# Substitutions in a nanobody designed against the toxin RelE

The target was the bacterial addiction module toxin RelE: MNHKADPPRRYRIHPSNRYERDIGKLKKSGANLQKLEWVIDALVAGKVLPDRYKDHELRGILKGIRECHIAPDWLLMYRKDNQKLILLLVRTGSHRDVLGIE

The starting nanobody (VHH) was: QLQLQESGPGLVKPSETLSLTCTVSGGSVSDDDYIWGWIRQPPGKGLEWIGHILGDGDTYYNPSLENRVTISVDTSKNQFSLKLSSVTAADTAVYYCARVPFTLGRPERIDVRGQGTLVTVSS

Modelled complex:
Amino acid sequence: MNHKADPPRRYRIHPSNRYERDIGKLKKSGANLQKLEWVIDALVAGKVLPDRYKDHELRGILKGIRECHIAPDWLLMYRKDNQKLILLLVRTGSHRDVLGIE
Amino acid sequence: QLQLQESGPGLVKPSETLSLTCTVSGGSVSDDDYIWGWIRQPPGKGLEWIGHILGDGDTYYNPSLENRVTISVDTSKNQFSLKLSSVTAADTAVYYCARVPFTLGRPERIDVRGQGTLVTVSS
Repeated sequence: MNHKADPPRRYRIHPSNRYERDIGKLKKSGANLQKLEWVIDALVAGKVLPDRYKDHELRGILKGIRECHIAPDWLLMYRKDNQKLILLLVRTGSHRDVLGIE
Repeated sequence: QLQLQESGPGLVKPSETLSLTCTVSGGSVSDDDYIWGWIRQPPGKGLEWIGHILGDGDTYYNPSLENRVTISVDTSKNQFSLKLSSVTAADTAVYYCARVPFTLGRPERIDVRGQGTLVTVSS
């Protein structure tokens, strides 16, 4: 029935408050944000990330949030809202920047 | 000590709206280190996630519940809420509110859950 290819999608970026603080921390540490920017540009353009990024959807109550690896120890959490065409940037940083409550 | 407590009517008529409130004590619903959400367990079945809300108000709902779910936050009362519209007997379940730590690269874990409240949909 549906043989028509979907058109490319472009998303508007919406960083969460937590993402903004995560970015501030990365800038203080001198991180090179070019890798992160490349991934975000690909997501904005609706591209599928290569397998090495290990992009996957979280499960259960966190379903709808996706997580991928910018680098081996550098993660990005994001969500795409396909109705509003919004790319919500949720969190980013290393495994060492996990919430310290544990 | 952070605690979550569900409140709301235990009996709801078919076609009406189920409405529950989760009161957060010992912490802040505005704490954006956490995700706040609702799950339920129908009789004799496993847990089913309903949806969640982020600290900045962004929500995501289980598609299997279609457009019937609304989750919201009232920061002045330190509460978040669930509304489920057009209920049927299939919505009878124990409903739980939950907090999930915003952990990069770790399994999704509820670290605090309410005791649960039974909501029966019956005419």

Residues are numbered sequentially along each chain, not by an antibody scheme. Every structure was predicted and every effect came from comparing those predictions, so nothing was measured.

The site centred on a RelE sheet bearing L75, M77, R79, L88 and V90, flanked by the R59–I65 loop and a helix carrying R18 and R21. The nanobody's CDR3 lay across the sheet, CDR2 spanned sheet and loop, and CDR1 faced the helical arginines.

## 1. D33F

With D33F in CDR1, much of the predicted affinity was lost. The aspartate had formed a salt bridge with RelE R18 and touched L99, whereas the variant could not be placed reliably. This basic patch probably needed a countercharge, which phenylalanine cannot supply.

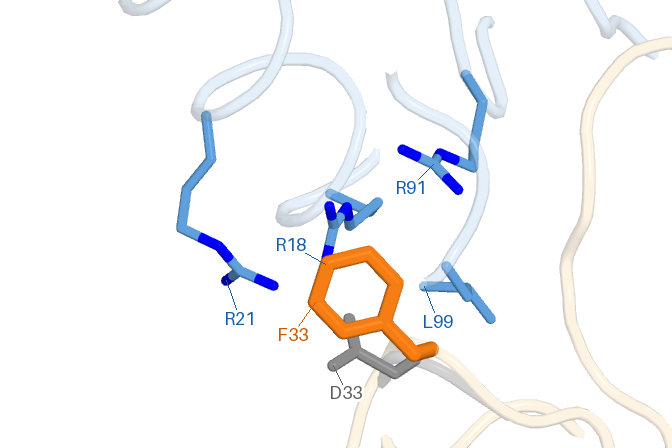
D33F laid onto the earlier pose, with the old side chain gray, the new one orange, and RelE R18, R21, R91 and L99 blue. Throughout, dashed lines are the polar contacts of just the one model drawn; the discussion ignores those that don't recur across predictions.

## 2. G55F and F102L

G55F in CDR2 and F102L in CDR3 seemed to help modelled binding greatly, and this variant became the incumbent. F55 reached RelE S16, where glycine had made no lasting contact. L102 kept the packing against RelE M77 and V90 and the backbone hydrogen bond to R91, though it no longer packed against R91, and binder T103 left RelE V98. The added surface at 55 may have helped, but the two effects were not separated.

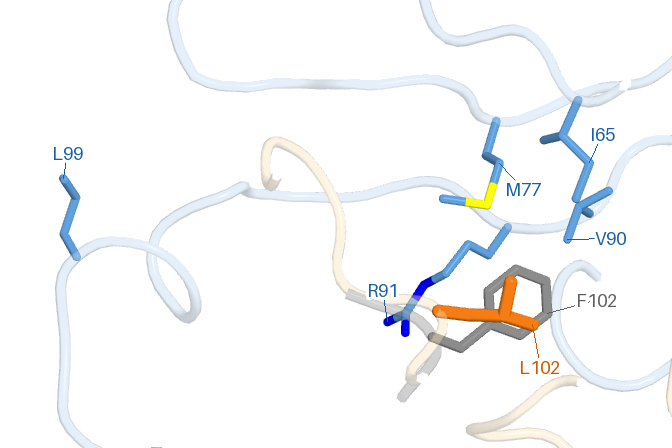
F102L among RelE I65, M77, V90, R91 and L99.

## 3. I35M and Y60D

Carrying I35M in CDR1 and Y60D in CDR2, the binder was predicted to interact far more weakly than the incumbent. I35 had rested on RelE L62, and Y60 on K63 and G64. Both substitutions thus altered contacts with one loop, but no trustworthy pose emerged to show which mattered more.

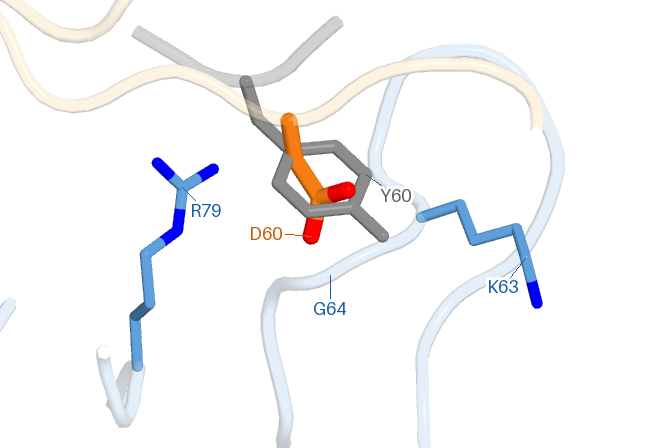
Y60D beside RelE K63, G64 and R79.

## 4. D33E and G105V

The D33E and G105V pair hurt computed binding. E33 preserved the salt bridge to RelE R18. In CDR3, V105 touched RelE H95 but lacked glycine's backbone hydrogen bond to E67, and binder E108 slipped off RelE L62. With the charge at 33 conserved, the valine looked the likelier cause.

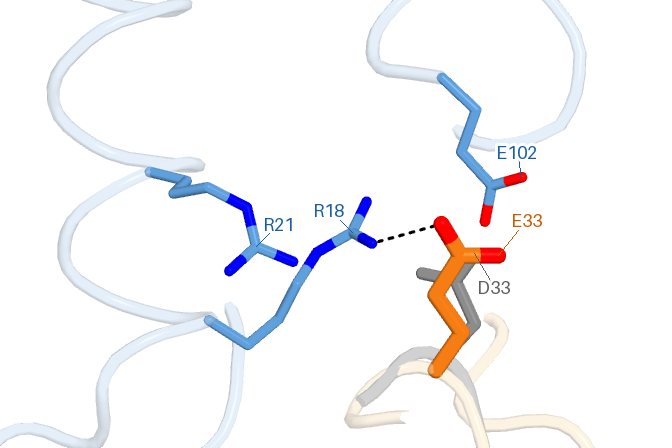
D33E with RelE R18, R21 and E102.

## 5. D56N and L104D

As a result of D56N in CDR2 and L104D in CDR3, predicted affinity fell sharply. D56 had only grazed RelE H14 and L88, while L104 had nestled among L75, M77, R91, T92 and G93. The variant had no dependable pose, plausibly because burying a carboxylate against that largely nonpolar surface is costly.

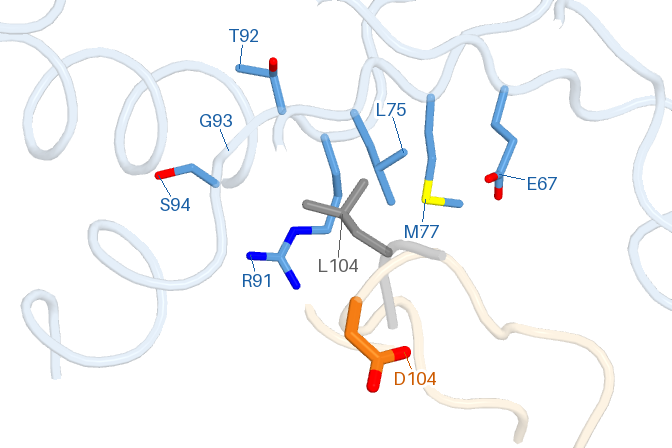
L104D with RelE E67, L75, M77 and R91–S94.

## 6. Y60E and G105T

Y60E with G105T appeared to damage modelled binding badly. E60 stayed against RelE K63 and G64 and gained a salt bridge to K63, but also sat near the like charge of E57. T105, like valine, traded the bond to RelE E67 for contact with H95. Either could have contributed, and extra CDR1 contacts with RelE N17 and R18 did not compensate.

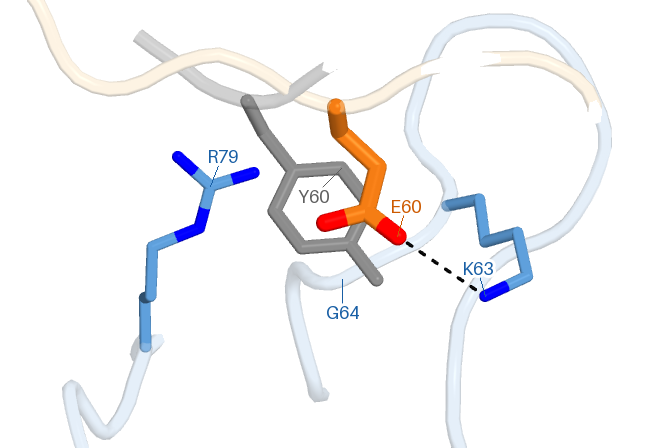
Y60E near RelE K63, G64 and R79.

## 7. Y60K and L102V

With Y60K and L102V, the predicted interaction was weaker than the incumbent's. K60 retained contact with RelE G64 but lost K63, perhaps through repulsion between the lysines. V102 kept leucine's contacts and added packing against RelE R91, while binder D32, L54 and F55 also gained contacts. The visible loss therefore lay at 60, although the shorter valine may also have fitted less well.

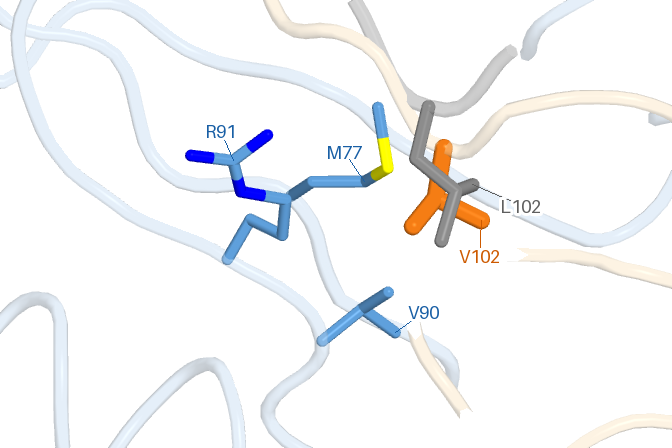
L102V against RelE M77, V90 and R91.

## 8. L102Y and P107Y

The double CDR3 change L102Y and P107Y severely hurt predicted binding. L102 had lain against RelE M77 and V90, while P107 had no consistent partner. The variant could not be positioned with confidence, so a poorly accommodated hydroxyl at 102 and the loss of proline's rigidity both remained conjectures.

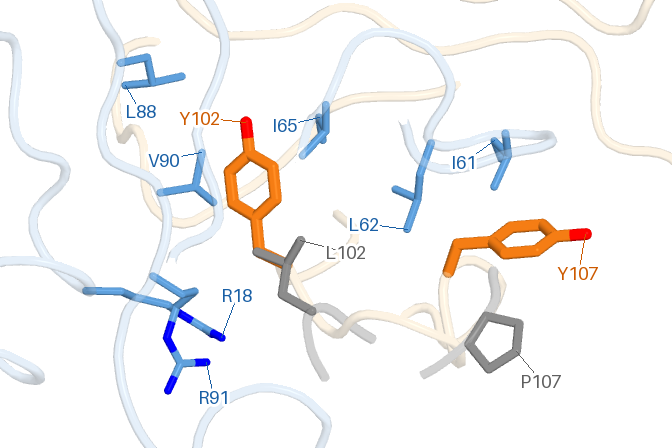
L102Y and P107Y with RelE R18, I61, L62, I65, L88, V90 and R91.

## 9. D58S

Through D58S in CDR2, predicted affinity was gained, and the variant became the incumbent. Aspartate had packed against RelE R79 and L88 and formed a salt bridge with R79, whereas serine simply hydrogen-bonded to that arginine. Binder D56 also settled against RelE L88, and binder D32 bonded to the backbone of RelE N17. A small neutral group apparently fitted better here than a charged one.

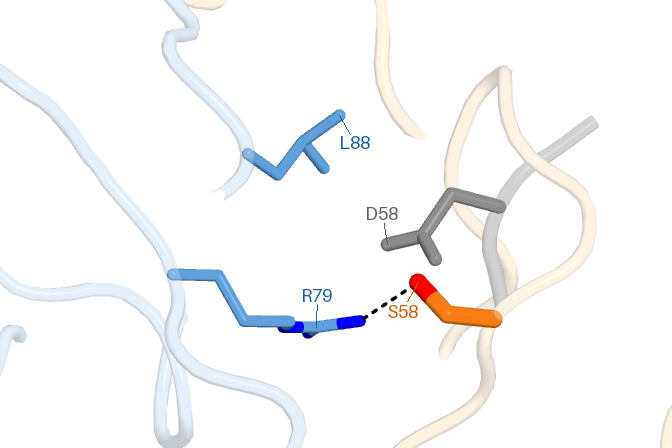
D58S beside RelE R79 and L88.

## 10. L104W

L104W seemed very harmful to modelled binding. The indole still touched RelE L75 and M77, but exchanged R91, T92 and G93 for E67, V98 and L99. Next door, binder G105 lost its backbone bond to RelE E67. Tryptophan was probably too bulky for leucine's niche, so hydrophobicity alone was not enough.

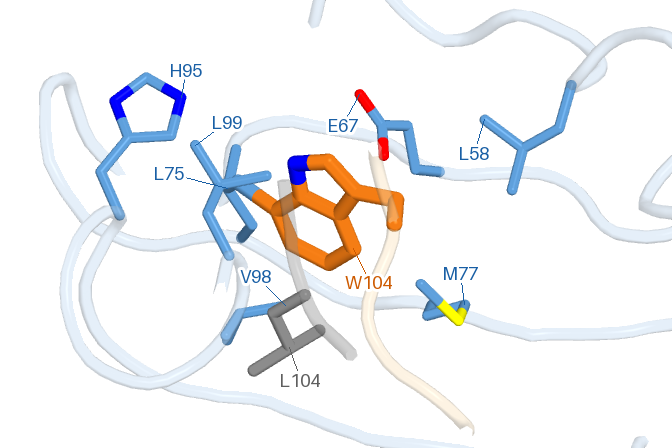
L104W, with the old binder laid onto the new pose, among RelE L58, E67, L75, M77, H95, V98 and L99.

## 11. H52Q and E108R

Bearing H52Q in CDR2 and E108R in CDR3, the binder formed a weaker computed interaction than the incumbent. Q52 kept the hydrogen bond to the RelE I61 backbone and added one to K63, but lost histidine's bond to R79 and its packing against L62, I65 and R79. R108 stayed on RelE L62, exchanged I61 for L58 and gained a salt bridge to E67. Losing the well-enclosed ring may have outweighed those gains.

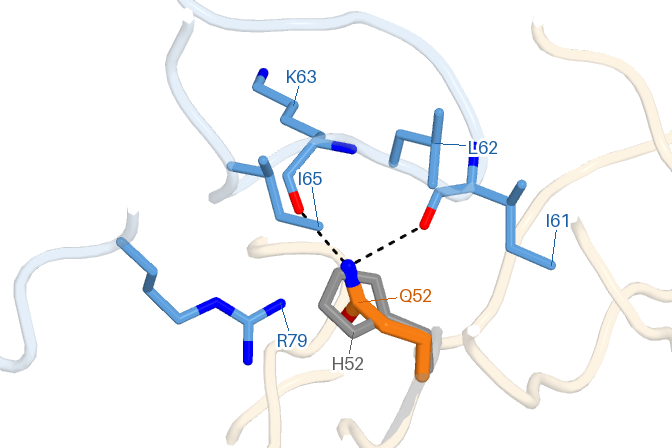
H52Q with RelE I61, L62, K63, I65 and R79.

## 12. G105T and R106H

The G105T and R106H substitutions in CDR3 hurt predicted binding greatly. T105 touched RelE V98, and the backbone bond to E67 again disappeared. H106 kept neither arginine's salt bridge to RelE E102 nor its hydrogen bond to the D97 backbone. The recurring losses suggested little room for a side chain at 105, though that position was never changed alone.

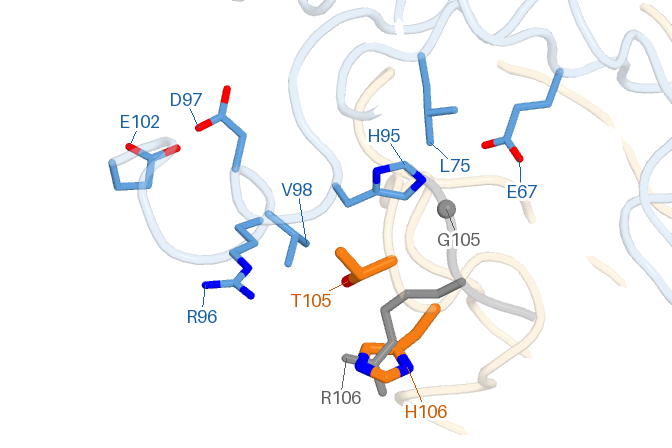
G105T and R106H with RelE E67, L75, H95–V98 and E102.

## 13. R106M and R109E

With R106M and R109E in CDR3, predicted affinity was essentially neither gained nor lost, and the incumbent stayed. Both arginines had formed salt bridges with RelE E102, and neither replacement held a contact. Ion pairs to a chain's last residue, often mobile and solvated, may be worth little. This also pointed to G105T as the main liability in the preceding variant.

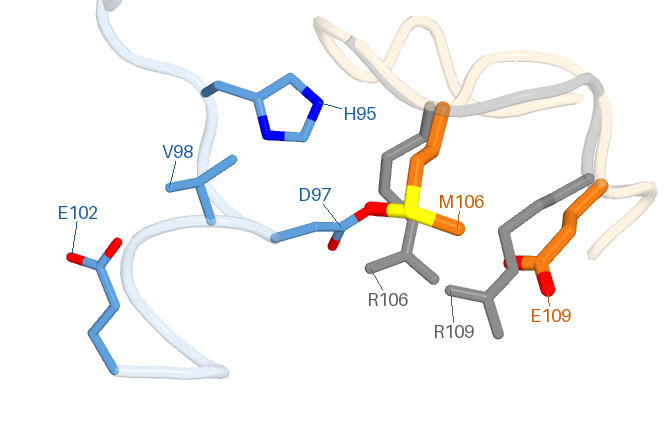
R106M and R109E with RelE H95, D97, V98 and E102.

## 14. Y60H and R109N

Y60H and R109N seemed hardly to matter for modelled binding and were not kept. Histidine covered RelE K63 and G64 as tyrosine had, while N109 gave up the apparently dispensable salt bridge to RelE E102.

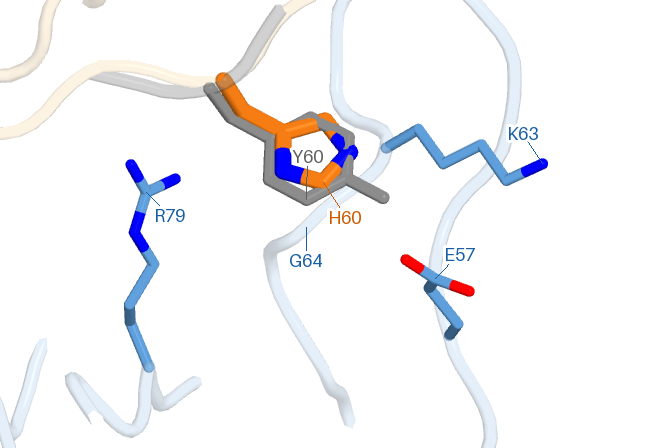
Y60H near RelE E57, K63, G64 and R79.

## 15. D56G and Y60Q

Carrying D56G and Y60Q, the binder was predicted to interact more strongly than the incumbent, which it replaced. Position 56 exchanged packing against RelE L88 for a backbone hydrogen bond to K84, and Q60 preserved tyrosine's contacts. Binder F55 spread onto RelE H14 and P15, and binder S58 added a backbone bond to RelE R79, although binder L104 left RelE M77. Glycine may have let CDR2 settle closer, but its share was not isolated.

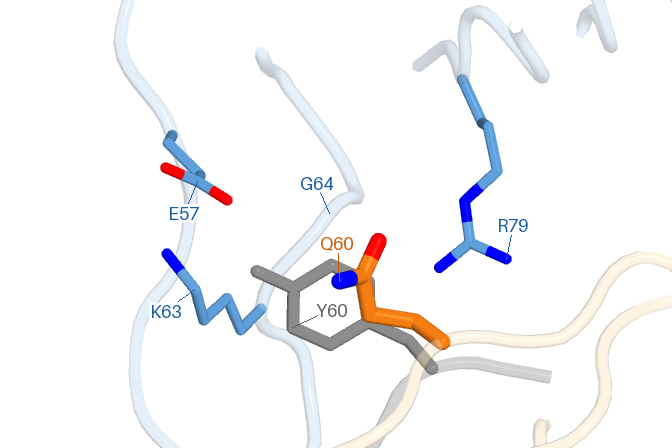
Y60Q beside RelE E57, K63, G64 and R79.

## 16. F55G and Q60Y

The F55G and Q60Y change hurt computed binding, so the incumbent stood. Removing the ring erased contacts with RelE H14, P15, S16, L88 and V90. Binder S58 also lost a hydrogen bond to RelE D81, and binder D32 shifted from RelE S16 toward R18 and R21. Since tyrosine touched the same residues as glutamine, the missing phenylalanine was the more plausible cause.

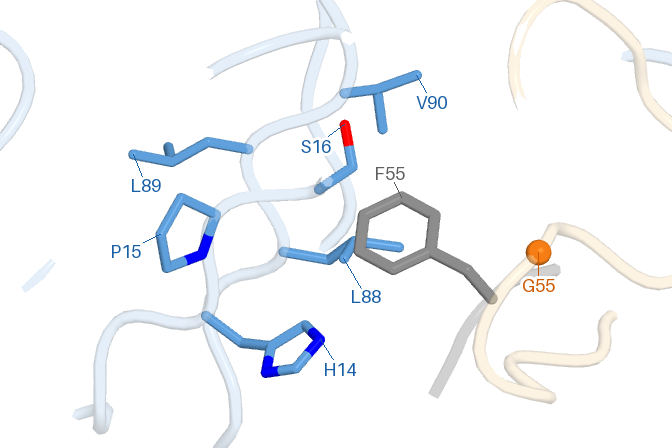
F55G with RelE H14–S16 and L88–V90.

## The resulting design

Variant 15 was the best overall, carrying G55F, D56G, D58S, Y60Q and F102L. Its interface was modelled with confidence, and its predicted binding was far better than that of the start.

Its sequence was: QLQLQESGPGLVKPSETLSLTCTVSGGSVSDDDYIWGWIRQPPGKGLEWIGHILFGGSTQYNPSLENRVTISVDTSKNQFSLKLSSVTAADTAVYYCARVPLTLGRPERIDVRGQGTLVTVSS

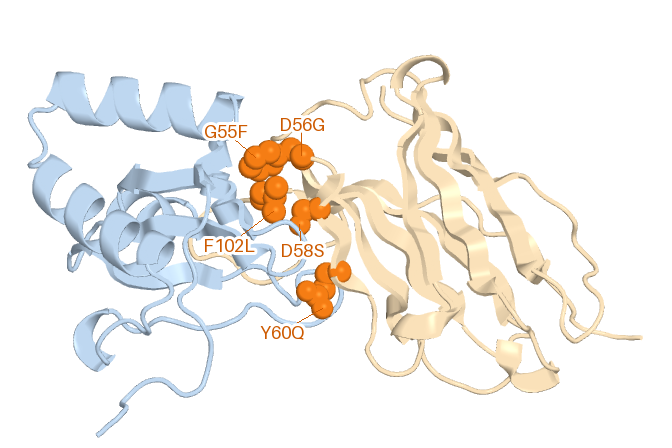
The whole final complex, with RelE pale blue, the nanobody pale orange, and side chains that differ from the start as orange spheres.

## What RelE wanted from a binder

On the sheet, the predictions favored moderately sized hydrophobic side chains, with leucines at binder positions 102 and 104, followed by a glycine at 105 whose backbone could reach RelE E67. In CDR2 they favored histidine at 52, an aromatic ring at 55, glycine at 56, a small hydrogen-bonding residue at 58 and an uncharged one at 60. CDR1 did best with an acid at 33 facing the target's arginines, while binder I35, W49 and V100 covered the target's G60–K63 stretch.

The predictions disfavored losing that acid, placing bulk or charge at 104, adding a side chain at 105, or putting a charge at 60. Only D33F, D58S and L104W were tested singly, so the other preferences were inferred from pairs. Salt bridges were best judged individually: the one to RelE R18 appeared important, those to E102 appeared expendable, and at R79 the predictions preferred a serine's hydrogen bond.